Mutations in an antibody Fv directed at an HPt domain-containing protein from Clostridia

Target sequence: MFAQDEGFASLGKCLADGDLRNAFDVAHTLKGVAGNLGLTPMFNTISDIVEPLRAGTDKDTAENYKKLLDELEFFKKCI

Starting Fv, with heavy chain (HC) and light chain (LC) each numbered sequentially: VH: EVQLQQSGAELVKPGASVKLSCKASGYTFTKHYMYWVKQRPGQGPEWIGEIDATDDSTKFNEKFKSKATLTVDKSSSTAYIQLSSLTSEDSAVYYCSSETYYDDSGQPVDYWGQGTTLTVSS VL: DVVMTQTPKFLLVSAGDRVTITCKASQSVSIAVAWYQQKPGQSPKLLIYYASNRYTGVPDRFTGSGYGTDFTFTISAVQAEDLAVYFCQQQYSSPYTFGGGTKLEIK

Modelled complex:
């Protein structure tokens, strides 16, 4: 369920559209799931996406989203 | 209607510990941050730290990291701050606040508790 | 820690006057500044978020502006009920520090 592309694709679209409010909502949900599953690398990367969005900016979020997708692909290979 | 109801005033002796509560109602507690603020008379507020009720993760102002412990009880929608090794410098009003998400209209939400007065006196 | 230097500390004005309060951040905080009103005996209330956006129900006489390090909060025509202490807060970098406050009194 968590590894499905729906939430990750939605985050990517919101960031690309400059829709920071919805990007935050999606990223924060993903952070909560990653935290509760103990997925520390992804939790940290999602947190680095969440924090600029909380502050009303998209600073470094594109770079960190790319990193997040790489971590997601690694996770999929381990399951 | 959103409410953050804080516990009653405390009078404690130096060296003791105290646990203050903030009970939330009227919103989905487990989807938001709760942060704590200290305010001494005639002074600006100080941000103590926060807890994300979604995953229990915390951040602290380094000044308060050894002084304060933040927890949540998700089943009762209640946040707690425990203050240890109390001194007179800890006498203040303590506020909880949940101002970190947008509502359906795209506005941030700004809720504050009424404050709890802590007096540390020998 | 980002230091928020708020000026002035005190204003005594007449109803209808224009009030300007400034906060200067010790490093850039982008647009991540909020302004609060705290009336005597009350908890703070949000007026302005992200430097310039009025919170729900806040009258249009309250405005904010700024980016980076220099932020301004303005009351265009002060009313008697505006008697309060006003604070800025940066929300960019933890710890999310407040300014020292501005006490506004009306003659």
């Amino acid at each position: 369920m968590f590894a499905q592309d729906e939430g990750f694709a939605s985050l990517g679209k919101c960031l690309a559209d400059g829709d920071l409010r919805n990007a935050f909502d999606v990223a924060h949900t993903l952070k909560g799931v990653a935290g509760n599953l103990g997925l520390t690398p992804m939790f940290n990367t999602i947190s680095d996406i969440v924090e600029p969005l909380r502050a009303g900016t998209d600073k470094d979020t594109a770079e960190n989203y790319k990193k997040l997708l790489d971590e997601l692909e690694f996770f999929k290979k381990c399951i | 209607e959103v409410q953050l109801q804080q516990s009653g005033a405390e009078l404690v002796k130096p060296g003791a510990s105290v646990k203050l509560s903030c009970k939330a109602s009227g919103y989905t507690f487990t989807k938001h941050y709760m942060y704590w603020v200290k305010q001494r008379p005639g002074q600006g507020p100080e941000w103590i730290g926060e807890i994300d009720a979604t995953d229990d993760s915390t951040k602290f102002n380094e000044k308060f990291k050894s002084k304060a412990t933040l927890t949540v009880d998700k089943s009762s929608s209640t946040a707690y701050i425990q203050l240890s090794s109390l001194t007179s410098e800890d006498s203040a009003v303590y506020y909880c606040s949940s101002e970190t998400y947008y509502d359906d209209s795209g506005q941030p939400v700004d809720y504050w508790g009424q404050g709890t007065t802590l007096t540390v006196s020998s | 820690d980002v230091v928020m230097t708020q000026t002035p500390k005190f204003l005594l004005v007449s109803a209808g006057d224009r009030v300007t309060i400034t906060c200067k951040a010790s490093q850039s905080v982008s647009i991540a500044v909020a302004w609060y009103q705290q009336k005597p005996g009350q908890s703070p209330k949000l007026l302005i978020y992200y430097a310039s956006n009025r919170y729900t129900g806040v009258p249009d006489r309250f405005t904010g502006s700024g980016y980076g390090t220099d932020f301004t909060f303005t009351i265009s025509a002060v009313q008697a009920e505006d008697l309060a202490v006003y604070f800025c807060q940066q929300q960019y970098s933890s710890p999310y520090t407040f300014g020292g406050g501005t006490k506004l009194e009306i003659k």

All structures and binding outcomes described here come from computational prediction, not from measurement.

(1) Looking at HC Ser57Thr + HC Gly106Thr, the predicted binding verdict is strongly unfavorable. In the starting design, HC Ser57 hydrogen-bonds to target Lys31, and HC Gly106 grazes target Arg21. The candidate cannot be placed reliably on the target. A branched threonine may crowd the lysine or restrict the CDR-H3 backbone where glycine stood, but the two effects cannot be separated. The starting design remains the baseline.

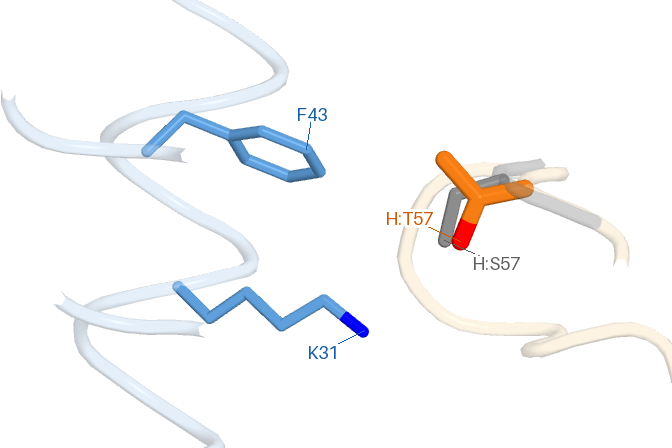
HC Ser57Thr near target Lys31 and Phe43, with the old side chain in gray, the new one in orange and target residues in blue. In every panel, a dashed line is a polar contact in that particular model; the text counts only contacts that most of the models share.

(2) For HC Thr54Ile + LC Gln91Thr, predicted binding to the target is higher. HC Thr54, in CDR-H2, rests on target Gly32 and hydrogen-bonds through its backbone to target Asn36. Isoleucine preserves these contacts and also reaches target His28, while LC position 91 only brushes target Ala55 before and after. Glycine leaves an exposed patch on a helix that a nonpolar side chain can cover, a plausible though not isolated source of the gain. Both mutations enter the baseline.

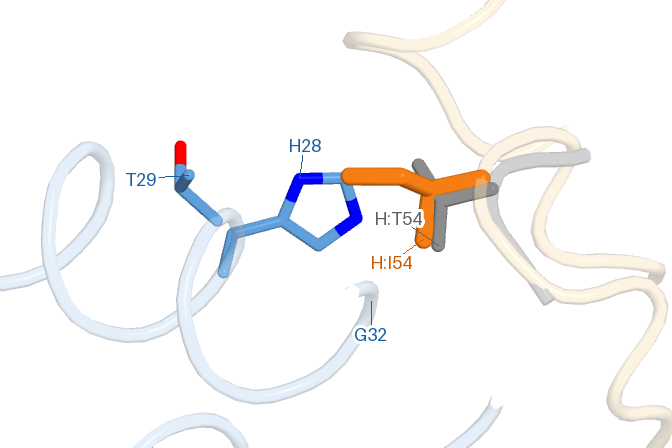
HC Thr54Ile with target His28, Thr29 and Gly32.

(3) Under HC Asp52Thr + LC Ser30His, the predicted affinity moves sharply downward. HC Asp52 lies against target His28, hydrogen-bonds to it and forms a salt bridge with target Lys31, whereas LC Ser30 is only loosely near target Thr57. No dependable complex is obtained. Removal of the carboxylate is the likelier cause, since threonine cannot balance the lysine's charge. Neither mutation is kept.

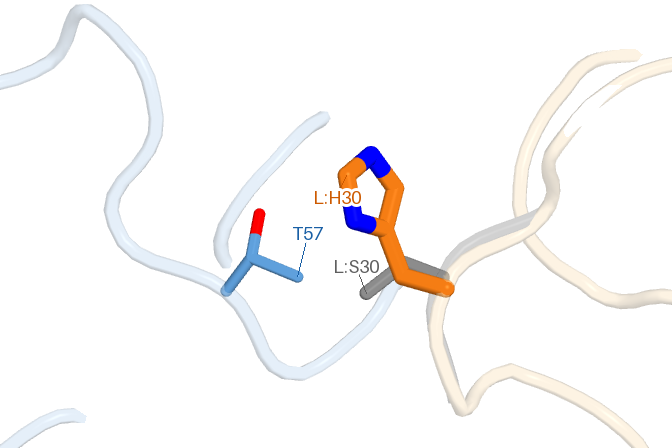
LC Ser30His near target Thr57, overlaid on the baseline pose.

(4) HC Ile54Ser + HC Thr100Met appears highly detrimental to predicted binding. Serine retains the backbone hydrogen bond to target Asn36 but no longer covers target His28 and Gly32. HC position 100 has no persistent contact with either side chain. The result suggests that nonpolar bulk at HC position 54 matters beyond the backbone bond, although an indirect effect of methionine is possible. The baseline stands.

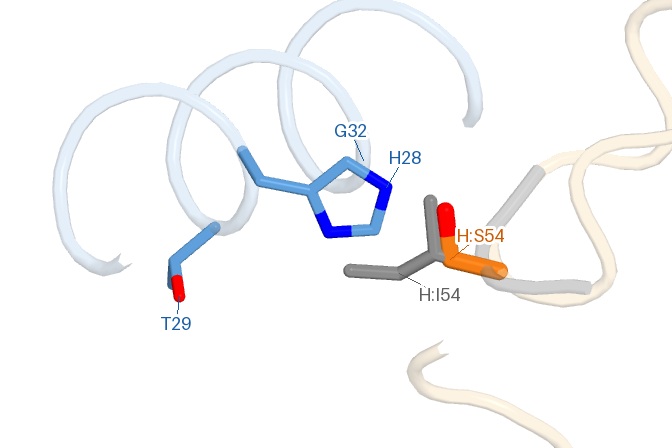
HC Ile54Ser with target His28, Thr29 and Gly32.

(5) Judged against the baseline, HC Ile54Met + LC Ile31Pro + LC Tyr92Leu confers diminished predicted binding. Methionine still covers target His28 and Gly32, but the backbone bond to target Asn36 disappears. Both LC positions lose marginal contacts, LC Ala32 leaves target Ala55, and LC Tyr50 loses its hydrogen bond to the target Arg54 backbone. New packing of HC Tyr101 on target Arg21 and Arg54 evidently does not compensate. Proline may distort CDR-L1, so methionine cannot be blamed alone. The candidate is dropped.

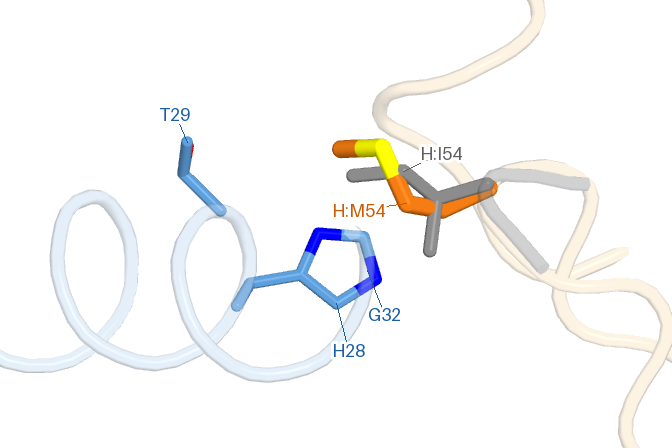
HC Ile54Met with target His28, Thr29 and Gly32.

(6) Looking at HC Tyr33His + HC Asp52Met + LC Tyr96Phe, the predicted verdict is strongly unfavorable. In the baseline, HC Tyr33 lies against target Phe24, His28 and Arg54, HC Asp52 engages target His28 and Lys31, and LC Tyr96 sits lightly by target Glu51 and Arg54. The candidate's binding mode is uncertain. Shrinking a central ring while removing a salt bridge probably undermines the core of the site. The baseline is unchanged.

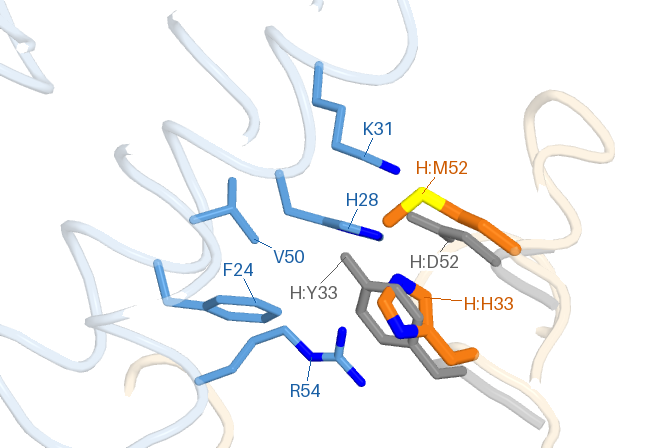
HC Tyr33His + HC Asp52Met overlaid on the baseline pose, with target Phe24, His28, Lys31, Val50 and Arg54.

(7) For HC Lys31Tyr + HC Tyr33Asn, predicted binding is much lower. HC Lys31 only skims target Asp25 and His28, while its CDR-H1 neighbor Tyr33 provides a broad aromatic surface. No reliable placement emerges. Asparagine is probably too small and polar to span target Phe24, His28 and Arg54, and a tyrosine two positions away does not rescue the candidate. Both mutations are discarded.

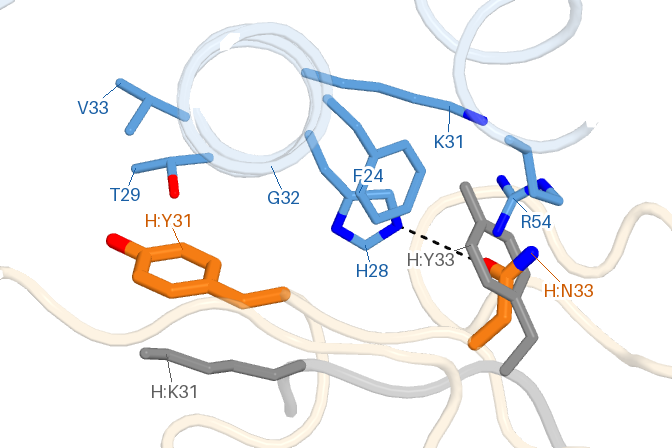
HC Lys31Tyr + HC Tyr33Asn with target Phe24, His28, Lys31, Gly32 and Arg54, among others.

(8) Under HC Ile54Asp + HC Tyr101Phe + LC Thr91Lys, the modelled affinity falls steeply. The replaced residues respectively cover target His28 and Gly32, rest on target Phe24 and graze target Ala55. The new complex is too uncertain for contacts to be assigned. Burying aspartate where isoleucine lay would be costly, consistent with a nonpolar preference there, but the other mutations may contribute. None is retained.

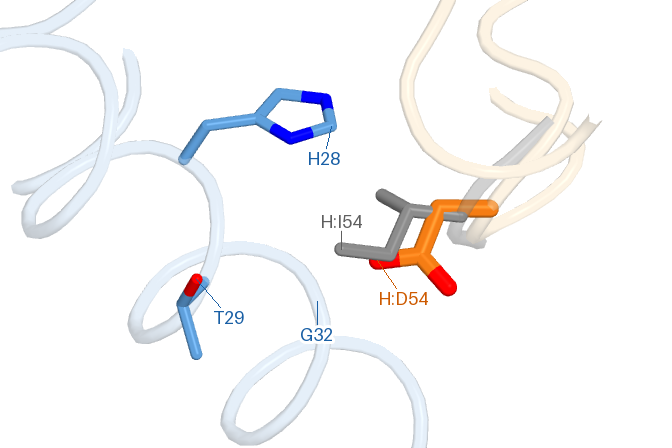
HC Ile54Asp with target His28, Thr29 and Gly32.

(9) HC Tyr33Lys + HC Tyr102His + LC Tyr96His appears severely detrimental to predicted binding. It removes the central tyrosine, the CDR-H3 tyrosine lying on target Arg21, and the CDR-L3 tyrosine near target Glu51 and Arg54. No credible pose results. Lysine at HC position 33 would lose the ring's packing and bring positive charge close to target Arg54, which may explain part of the decline. The baseline stands.

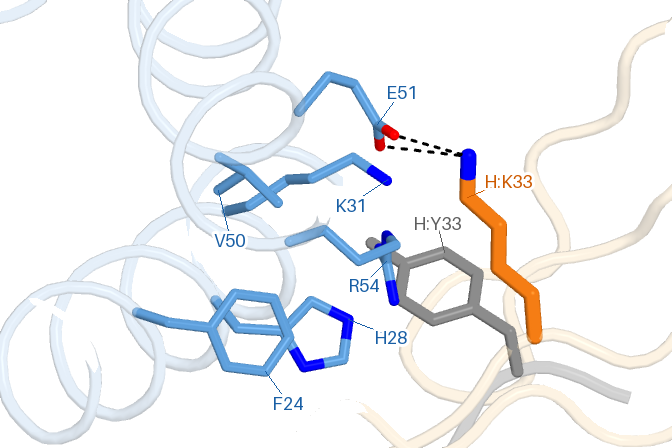
HC Tyr33Lys with target Phe24, His28, Lys31, Val50, Glu51 and Arg54.

(10) Judged against the baseline, HC Lys31Gln + LC Tyr50Phe confers improved predicted binding. LC Phe50, in CDR-L2, gives up the hydrogen bond to the target Arg54 backbone, but packs against that residue as well as target Ala55 and Gly56. HC Tyr101 also gains packing on target Arg54, and HC Gln31 stays peripheral, near target His28. The hydroxyl thus seems dispensable, and the gain could reflect closer packing or one less positive charge facing a site with several basic residues. Both mutations join the baseline.

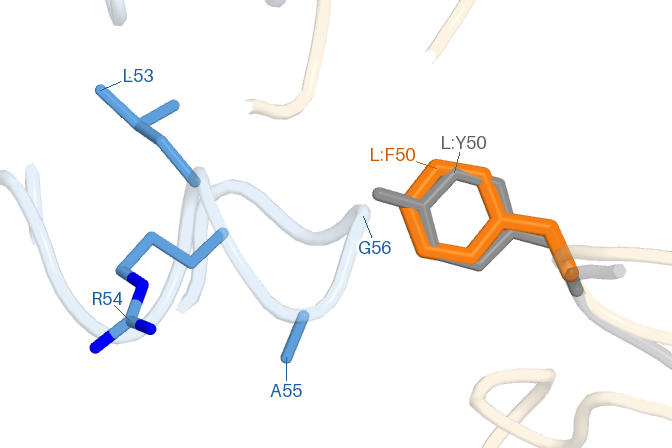
LC Tyr50Phe with target Leu53, Arg54, Ala55 and Gly56.

(11) Looking at HC Ala53Thr + HC Tyr101Leu + HC Ser105Leu, the predicted verdict is unfavorable. HC Leu101 keeps the packing on target Phe24 and Arg54 but cannot make the tyrosine's hydrogen bond to the target Arg54 backbone. HC position 53 remains out of steady contact, and HC Leu105 just reaches target Arg21. A like-charge approach between HC Glu50 and target Glu51 also disappears. These mixed changes do not identify a cause, and the candidate is set aside.

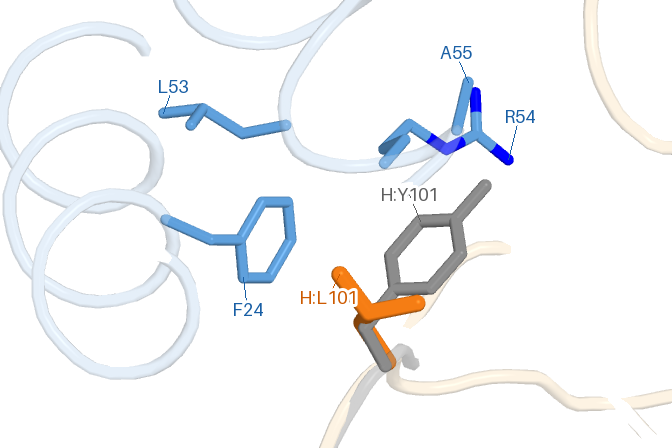
HC Tyr101Leu with target Phe24, Leu53, Arg54 and Ala55.

(12) For HC Asp55Arg + HC Tyr101Gly, computed binding is far lower. HC Asp55 forms a salt bridge with target Lys31 in the baseline, and HC Tyr101 lies on target Phe24 and Arg54. The candidate has no well-defined pose. Arginine would turn attraction into repulsion and glycine would remove the packing side chain, so either could be responsible. Neither is kept.

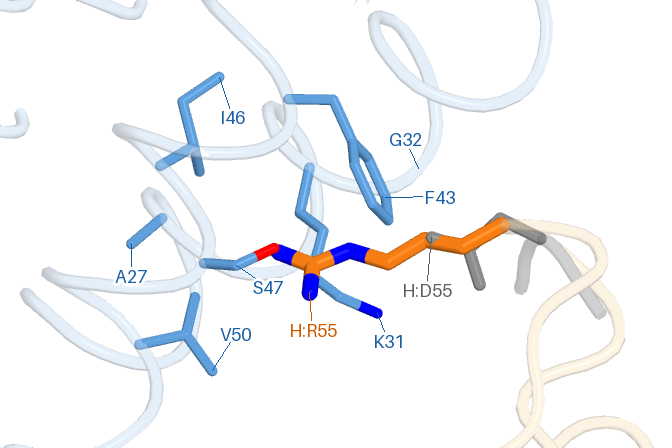
HC Asp55Arg overlaid on the baseline pose, with target residues including Lys31, Gly32 and Phe43.

(13) Under HC Tyr101Leu + LC Ile31Lys, the predicted affinity hardly moves. Leucine here retains packing only on target Phe24, and LC Lys31 grazes target Gly56. Target Arg54 loses a salt bridge with HC Glu99 but gains a hydrogen bond from HC Tyr35. Leucine therefore seems tolerated at HC position 101, perhaps because the changes offset one another. The baseline is unchanged.

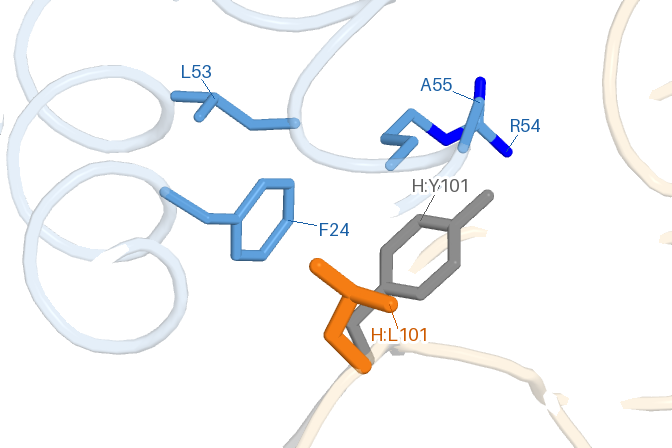
HC Tyr101Leu beside target Phe24, Leu53, Arg54 and Ala55.

(14) HC Ala53Thr + HC Thr100Arg + HC Tyr101Leu appears beneficial to predicted binding. Leucine packs on target Phe24 and Arg54 without the former hydrogen bond, and neither HC Thr53 nor HC Arg100 contacts the target steadily. New packing joins HC Asp55 to target Phe43, HC Tyr102 to target Phe24, and LC Tyr96 to target Arg54, while HC Glu50 no longer crowds target Glu51. HC Tyr33 leaves target Phe24, and HC Gly106 loses a backbone bond to target Arg21. Candidate 11 differs only in carrying Ser105Leu instead of Thr100Arg, so the contrast lies with those positions, possibly through the shape of CDR-H3. All three mutations are carried forward.

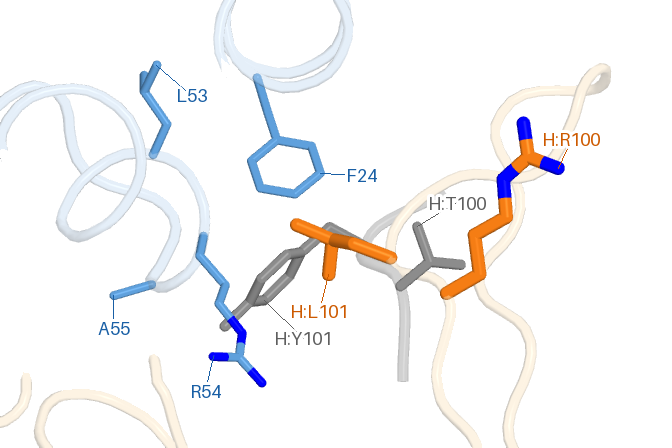
HC Thr100Arg + HC Tyr101Leu with target Phe24, Leu53, Arg54 and Ala55.

(15) Judged against the baseline, HC Gly106Lys + LC Ser30Gly confers weaker predicted binding. HC Lys106 turns a glancing contact into a backbone hydrogen bond to target Arg21, a hydrogen bond to target Asn22 and a salt bridge with target Asp25. LC position 30 loses only its slight contact with target Thr57. The contacts do not explain the decline; an altered loop conformation is one possibility. The candidate is dropped.

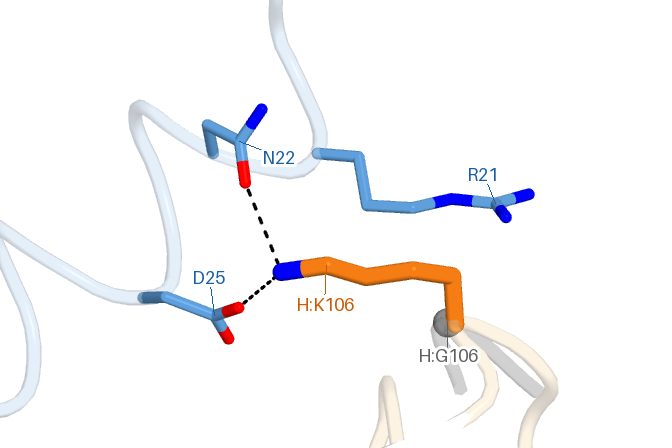
HC Gly106Lys with target Arg21, Asn22 and Asp25.

(16) Looking at HC Asp55Lys + HC Leu101Phe + LC Ala32Pro, the predicted verdict is strongly unfavorable. The baseline residues respectively engage target Lys31 and Phe43, pack on target Phe24 and Arg54, and rest on target Ala55. The complex can no longer be modelled reliably. As in candidate 12, a cation facing target Lys31 is a likely liability, although proline in CDR-L1 or the larger ring may add to it. The baseline stands.

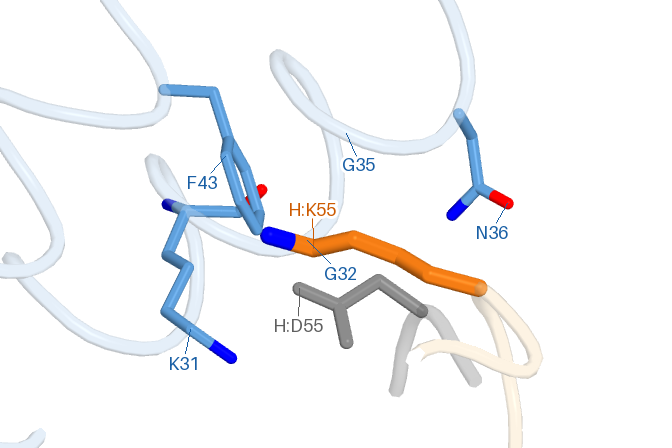
HC Asp55Lys overlaid on the baseline pose, with target Lys31, Gly32, Gly35, Asn36 and Phe43.

(17) For HC Asp52Tyr + LC Ser30Asn + LC Tyr92Phe, predicted binding is much lower. The LC positions make only faint contacts around target Ala55, Thr57 and Lys59, whereas HC Asp52 is closely engaged with target His28 and Lys31. No trustworthy pose is found. Tyrosine, like threonine and methionine before it, lacks the negative charge, and its bulk may also clash. None of the mutations is retained.

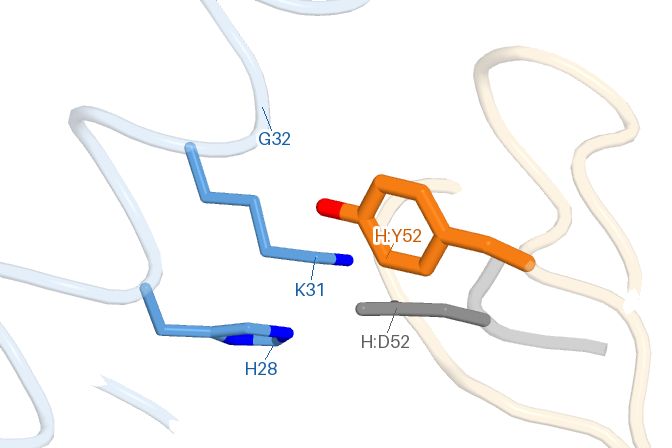
HC Asp52Tyr overlaid on the baseline pose, with target His28, Lys31 and Gly32.

(18) Under HC Glu50Arg + LC Ser30Thr + LC Tyr92Ala, the expected affinity drops sharply. HC Glu50 forms a salt bridge with target Arg54, while the two LC residues are peripheral. The candidate's position on the target is unresolved. Placing arginine against arginine is the most plausible cause, despite the nearby target Glu51, but it is not tested alone. The baseline is unchanged.

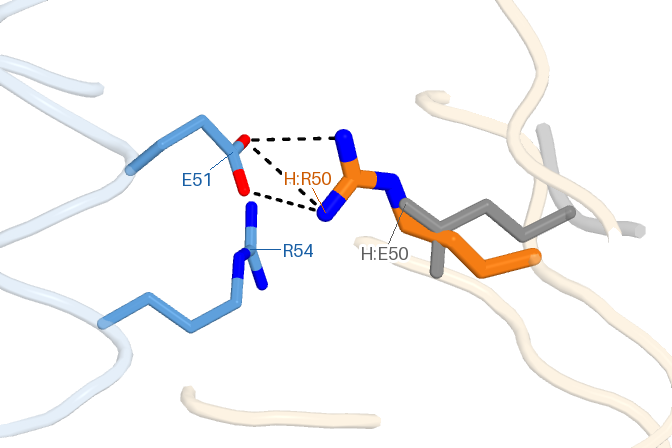
HC Glu50Arg with target Glu51 and Arg54.

Candidate 14 is the best design overall, with a confidently modelled interface and predicted binding far better than that of the starting Fv. It carries HC Lys31Gln + Ala53Thr + Thr54Ile + Thr100Arg + Tyr101Leu and LC Tyr50Phe + Gln91Thr.

Final sequence: VH: EVQLQQSGAELVKPGASVKLSCKASGYTFTQHYMYWVKQRPGQGPEWIGEIDTIDDSTKFNEKFKSKATLTVDKSSSTAYIQLSSLTSEDSAVYYCSSERLYDDSGQPVDYWGQGTTLTVSS VL: DVVMTQTPKFLLVSAGDRVTITCKASQSVSIAVAWYQQKPGQSPKLLIYFASNRYTGVPDRFTGSGYGTDFTFTISAVQAEDLAVYFCQQTYSSPYTFGGGTKLEIK

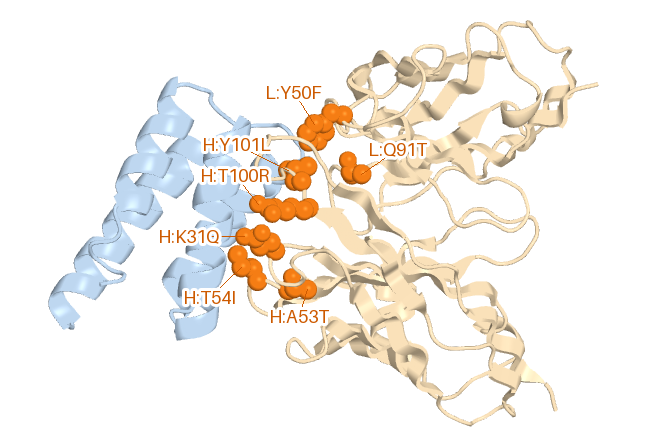
The final complex, with the target in pale blue, the binder in pale orange and side chains that differ from the start as orange spheres.

The predictions favor a binder that meets target Lys31 and Arg54 with acidic side chains. HC Asp52 and Asp55 pair with the lysine, supported by a hydrogen bond from HC Ser57, while HC Glu50 and Glu99 pair with the arginine. Target Glu51 is met by HC Lys59 and the hydroxyl of LC Tyr96.

Around these charges, the models favor aromatic and nonpolar packing: HC Tyr33 against target His28 and Arg54, HC Ile54 over target His28 and Gly32, leucine or tyrosine at HC position 101 on target Phe24, and HC Tyr102 along target Arg21, Phe24 and Asp25. LC Ala32 and Phe50 cover the region of target Ala55 and Gly56.

The predictions disfavor candidates that replace HC Tyr33 or Asp52, reverse the charge at HC position 50 or 55, put serine or aspartate at HC position 54, or introduce proline into CDR-L1. Added polar contacts at the rim do not guarantee a gain. Because every candidate combines mutations, these preferences are inferences from patterns and contacts rather than isolated effects.